User: The target is a DUF4828 domain-containing protein from Enterococcus: MRKKIIYVLFAFIATLAGNKVLQHKKKEATNRQLANYFGTWFFTDDMQKKHTLTITNAYDFSLDQQSLETMLVEATPEKLIVRDQYGFYLIVSSKEMTFYDESADTTYLLYK

The starting nanobody, numbered sequentially, is: EVQLVESGGGLVQAGGSLRLSCVASGIGSSLDLAAWYRQPPGNERDWVATIGDDNTQYADSVKGRFTVSRDNAKNTLYLQMNSLEPEDTATYYCWDANSKIWGQGTLVTVSS

Predicted structure:
């Protein structure tokens, strides 16, 4: 498809002077949106137990104050994806305000 | 079996107000942890607001304009929408986190 051509064209069109200003403004807006992930969140499991999910500015995850060994896969304004030590994905969607735990194959509503 | 029925949608001019209702029914129905979502025409469903025991949360795009509330005696969730903008045009859905049931939606159209 055209993705590689668009990708190369986008990088080529950007000049140093104009590109610096536009990229700085985009980076600041993206960083502000990404900061919305950080902090302590609550979710309720299917047994109606309340849990905590804590996300640091280094994208470290903690469940019920227990640190997880995770590797960052993706961080965009719409979703945050990490992979735990067993290879399962953990996905936070800011668009839906949900937390998906692949090991349990369950999606939870996140709230504060 | 739990059912959720939204109502209160309609056509309103920008700057106007609407109050949406979501009535939960069925054995074991409750709105202890519930949320409003919206789906703009041709777009994916977005989170709007969450109400739990002691707290409410709002998407940045609606903070200060929308208020979620609950009447436990009527098993009803409300969304008061003030200062409506054309960008608020969407089908609004309520969602019960305990039963994971969606309502059928109520259409809100905001004209300029």

Reply: All structures and binding effects here are computed predictions, not measurements.

User: Could A97G/N98K boost binding to the target?

Reply: No, it is predicted to reduce binding. Neither the start nor this CDR3 variant settles into a reliable pose, so contacts cannot explain the drop. The start remains the working design.

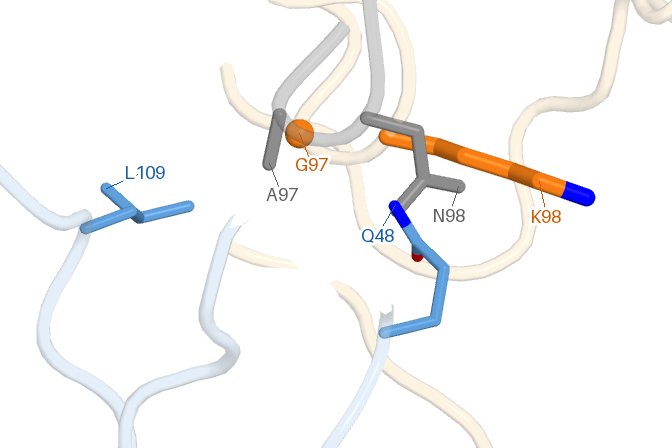
A97G/N98K near target Q48 and L109, with old side chains gray, new ones orange and target residues blue. Only one of the repeated predictions is pictured each time, with dashes for its possible hydrogen bonds; the discussion ignores those that don't recur across predictions.

User: Does A97L make the binder stick better?

Reply: No, predicted binding worsens, and the swap is dropped. With a larger hydrophobic side chain here, the pose is still too uncertain to interpret.

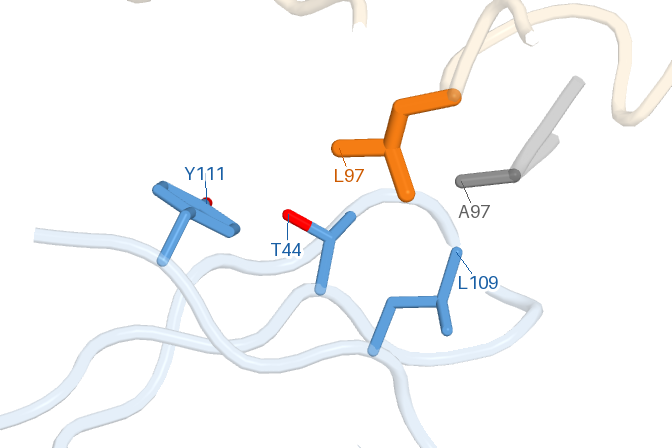
A97L near target T44, L109 and Y111.

User: Can G52V be regarded as beneficial?

Reply: Yes, it is predicted to be highly beneficial. A credible pose emerges, with V52 in CDR2 against target Y111. Valine probably gives that ring a hydrophobic surface that glycine lacks, and may also stiffen the loop. This becomes the working design.

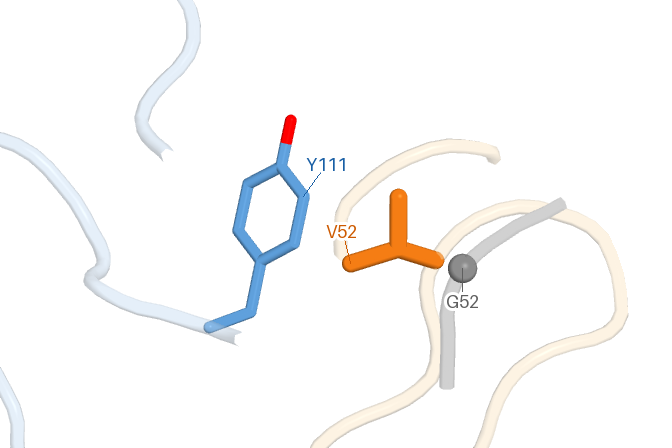
G52V beside target Y111.

User: Does N98S leave the target bound more firmly?

Reply: No, about as firmly in the prediction. Both small polar residues only graze target Q48. Binder L33 loses contact with target T44, and binder A35 and T50 with target L109, at no evident cost. N98 stays.

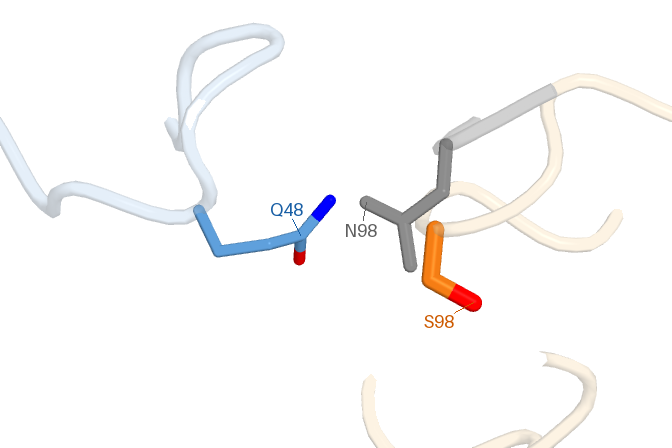
N98S near target Q48.

User: How does Q57L change binding?

Reply: It leaves predicted binding about as is. Q57 in CDR2 rests on target Y111 and K112 and hydrogen bonds to the K112 backbone. Leucine cannot make that bond and lies against target M97 instead, while binder N55 replaces L33 on Y111. The gains and losses may cancel, and Q57 stays.

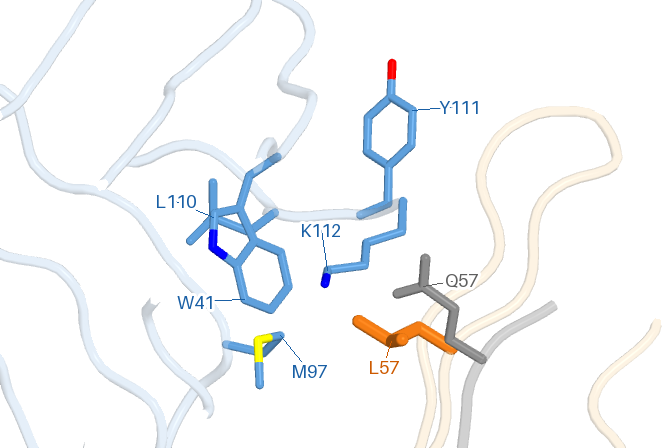
Q57L among target M97, Y111 and K112.

User: Could N98K/K100N boost binding?

Reply: Yes, it is predicted to boost binding. In CDR3, K98 lies against target Q48, which asparagine only brushed, and binder W95 gains contact with target T98. Yet N100 makes no lasting contact, giving up lysine's salt bridge to target D46 and hydrogen bond to the target T107 backbone. Neither swap can be credited alone, and both enter the working design.

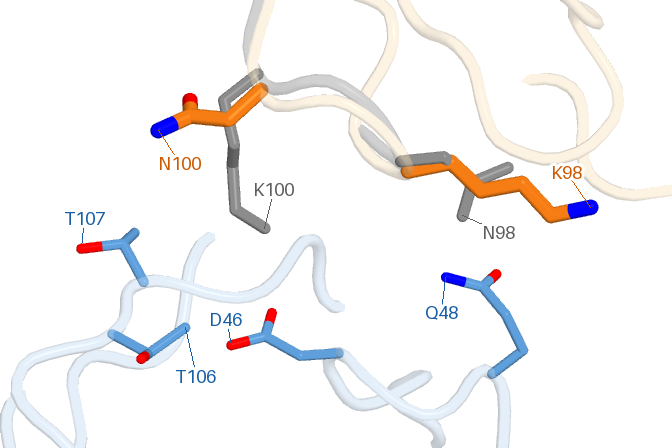
N98K/K100N near target D46, Q48 and T107.

User: Does L33M make the binder stick better?

Reply: No, predicted binding becomes much worse. L33 in CDR1 nestles against target T44, L109 and Y111, whereas methionine leaves no dependable pose. In this setting, branched leucine may brace the patch better than a flexible chain does. L33 stays.

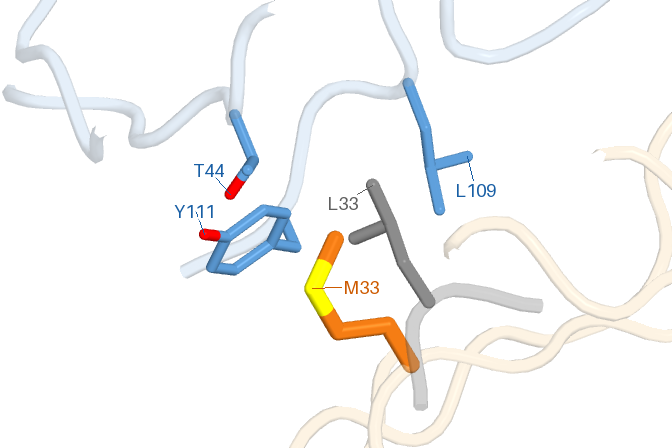
L33M near target T44, L109 and Y111.

User: Is K98F beneficial for engaging the target?

Reply: No, it is predicted to be strongly detrimental. Phenylalanine touches target Q48 just as lysine does, so the contacts leave the loss unexplained. A rigid, nonpolar ring may suit this polar edge poorly. K98 stays.

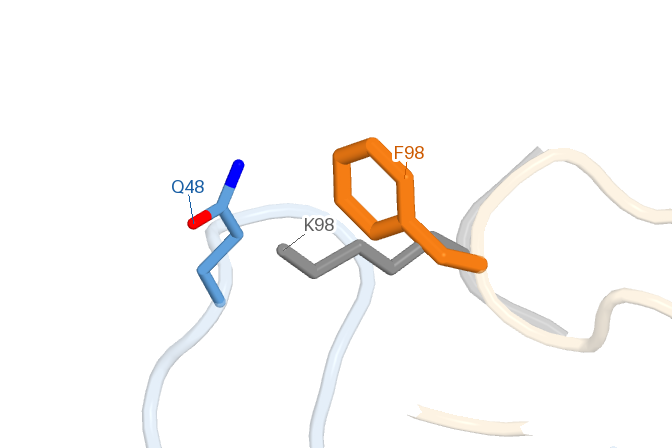
K98F beside target Q48.

User: Does T50S leave the target bound more firmly?

Reply: Yes, more firmly in the prediction. T50 in CDR2 presses on target L109, while serine only skims it. Less contact does not itself explain a gain, though removing a methyl group may relieve crowding. S50 joins the working design.

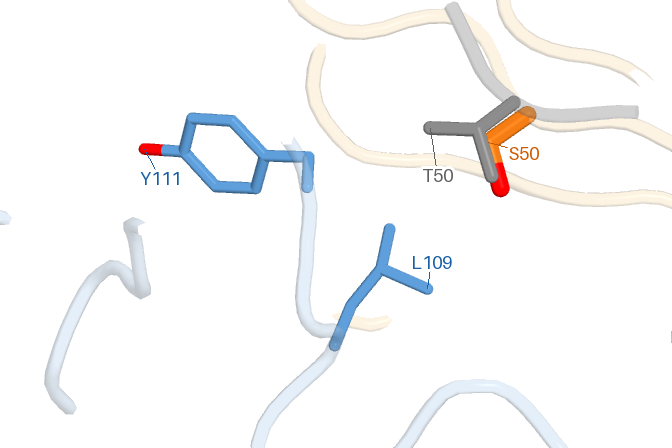
T50S near target L109 and Y111.

User: How does L33M/A97Q change binding?

Reply: It boosts predicted binding. A97 simply rested on target L109, but Q97 hydrogen bonds to target D46 and the backbones of T44 and L109, and lies against Y108. Its amide can both donate and accept hydrogen bonds, which suits these exposed polar groups. M33 keeps target T44 and trades L109 and Y111 for D45.

Binder D32 gains a hydrogen bond to target Q48, and binder S50 and V52 close on L109. Packing fades between binder Q57, W95 and K98 and target K112, T98 and Q48, respectively. Since L33M alone hurt earlier, Q97 plausibly drives the gain, although S50 is also new since then. Both swaps enter the working design.

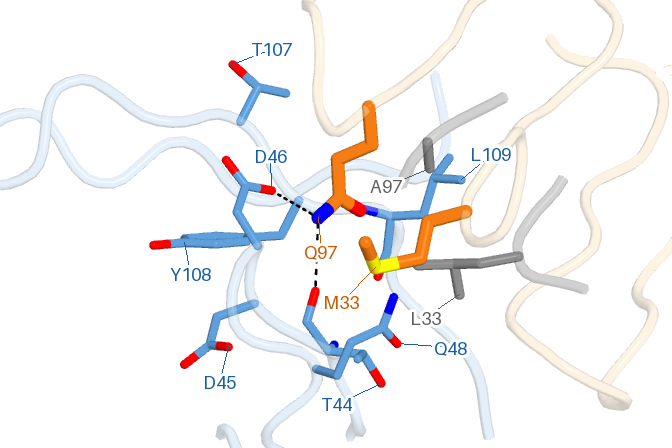
L33M/A97Q among target T44, D45, D46, Y108 and L109.

User: Could I51T/Q57L boost binding?

Reply: No, it is expected to weaken binding. Binder position 51 hardly reaches target L109 either way. L57 keeps contact with target Y111 but loses glutamine's hydrogen bonds to the L110 and K112 backbones. Binder D53 gains a bond to target T44, while M33 leaves D45. The lost bonds may matter, but Q57L alone was neutral earlier, so I51T could be responsible. Neither is kept.

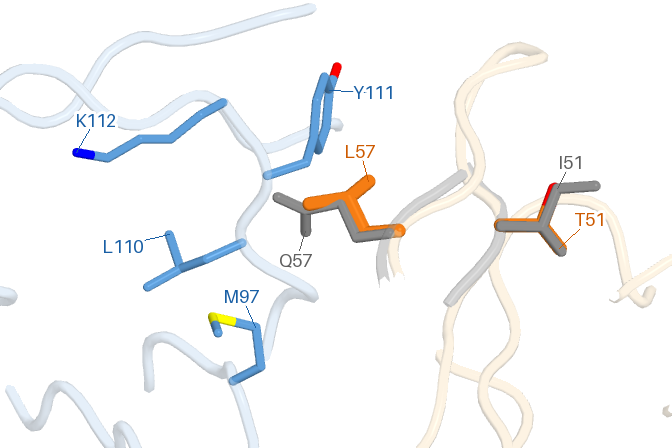
I51T/Q57L near target L110, Y111 and K112.

User: Does Q97A/K98G make the binder stick better?

Reply: No, predicted binding falls sharply. Alanine merely leans on target L109, without glutamine's hydrogen bonds, and glycine loses the contact K98 now makes with target D46. Binder D32, M33 and N55 also let go of target Q48, D45 and Y111, respectively. Binder W95 regaining target T98 seems poor compensation, and the working design stands.

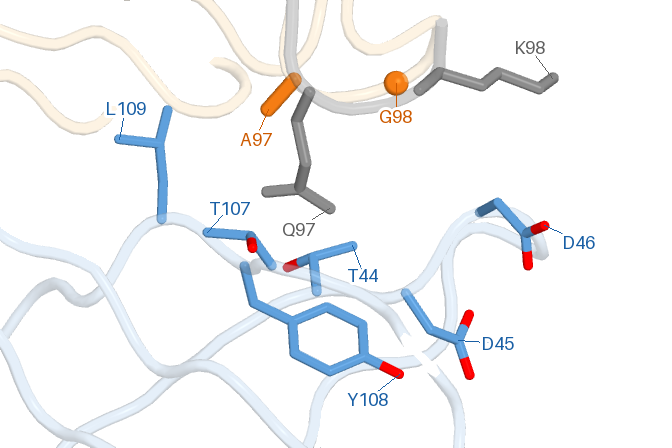
Q97A/K98G near target T44, D46, Y108 and L109.

User: Can Q97A/K98N be regarded as beneficial?

Reply: No, it is predicted to be very detrimental, and is set aside. Restoring these starting residues removes glutamine's bonds and lysine's contact with target D46, leaving no trustworthy pose. As with L33M alone, M33 is paired with A97, which suggests that methionine relies on Q97, though K98N may contribute.

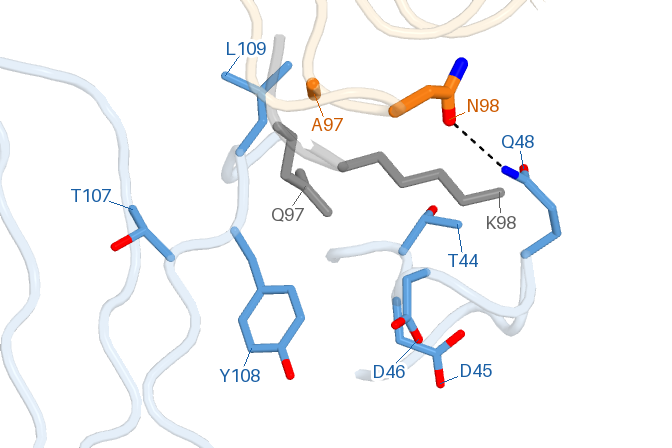
Q97A/K98N near target T44, D46, Q48 and L109.

User: Does M33R/V52D leave the target bound more firmly?

Reply: No, far less firmly in the prediction. R33 still touches target T44 and bonds to the D45 backbone. D52 hydrogen bonds to target T44 and Y111 and stays against the ring, but loses valine's contact with L109. Binder D46 also stops packing on target K95, and binder K98 on target D46. Burying charges beside a hydrophobic patch probably costs more than the new bonds repay. Neither swap is kept.

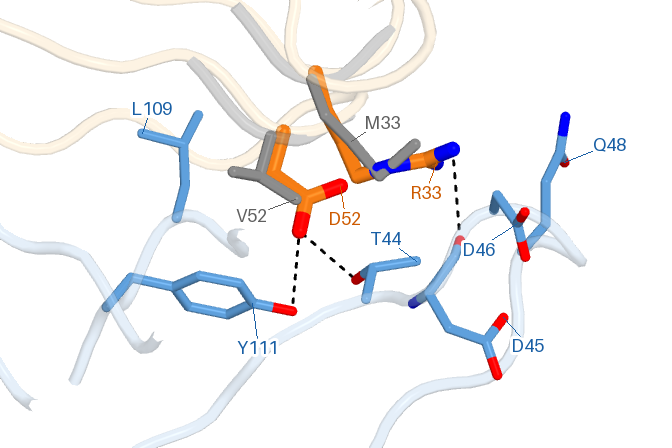
M33R/V52D among target T44, D45, L109 and Y111.

User: How does S50T/Q97G change binding?

Reply: It greatly erodes predicted binding, and the pose shifts. G97 holds none of glutamine's contacts, and T50 only grazes target L109 and Y111. Binder M33 moves from target D45 to Y111, while binder D32 loses Q48 and A35 loses L109. New contacts from binder Q57 to target K112 and K98 to Q48 do not rescue it. Losing the glutamine anchor is a likely cause, but threonine also fared worse than serine earlier. The working design stands.

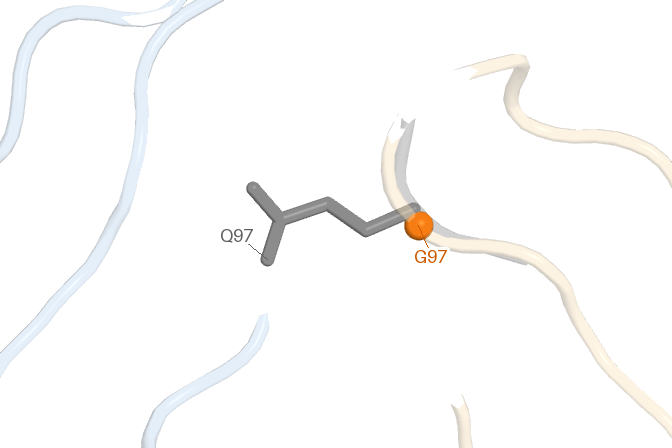
Q97G with the old binder laid onto the new pose, and no target residue close enough to draw.

User: Could S50D boost binding?

Reply: No, it is predicted to reduce binding severely. Serine sits against target L109, whereas aspartate hydrogen bonds to the side chain and backbone of target T40 in a different pose. A carboxylate is probably unwelcome against leucine. S50 stays.

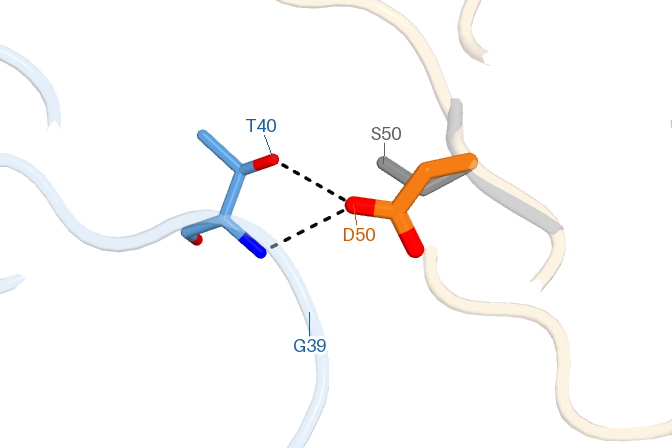
S50D near target G39 and T40, with the old binder laid onto the new pose.

User: Does K98R make the binder stick better?

Reply: No, predicted binding stays roughly where it was. Arginine keeps the contact with target D46 and adds a hydrogen bond to its backbone, while binder M33 slips off target D45. Either long, positive side chain seems to suit this acidic loop. K98 stays.

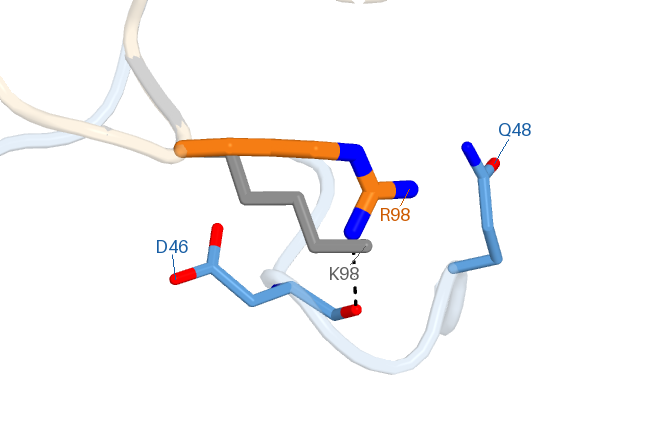
K98R near target D46 and Q48.

User: Which design comes out best?

Reply: The working design carrying L33M/T50S/G52V/A97Q/N98K/K100N has a confidently modelled interface and far better predicted binding than the start. Its sequence is: EVQLVESGGGLVQAGGSLRLSCVASGIGSSLDMAAWYRQPPGNERDWVASIVDDNTQYADSVKGRFTVSRDNAKNTLYLQMNSLEPEDTATYYCWDQKSNIWGQGTLVTVSS

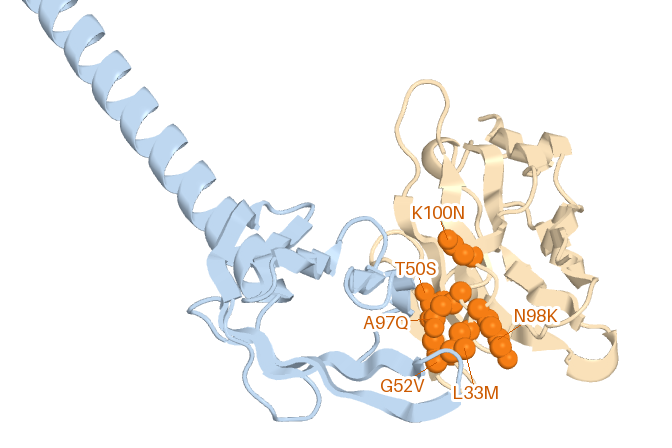
The final complex, with the target pale blue, the binder pale orange and side chains that differ from the start as orange spheres.

User: What does this target want from a binder?

Reply: The predictions favor uncharged cover over target L109 and Y111. Binder V52 touches both, while A35, a small S50 and W95 surround L109. Around that patch they favor polar partners: Q97 bonding to target D46 and the T44 and L109 backbones, D32 reaching Q48, and lysine or arginine at 98 beside D46. Binder Q57 bonds to the target's C-terminal backbone, though leucine was tolerated there earlier.

The framework also contributes in the model, through contacts these swaps do not test. Binder Y37 and W47 lie along target K95 to M97, binder E44 touches K95, and binder D46 forms a salt bridge with it.

The predictions disfavor aspartate at binder position 50, charges introduced together at 33 and 52, phenylalanine at 98, and variants that shrink Q97. Methionine at 33 is favored only in the company of Q97, so the two are best carried together.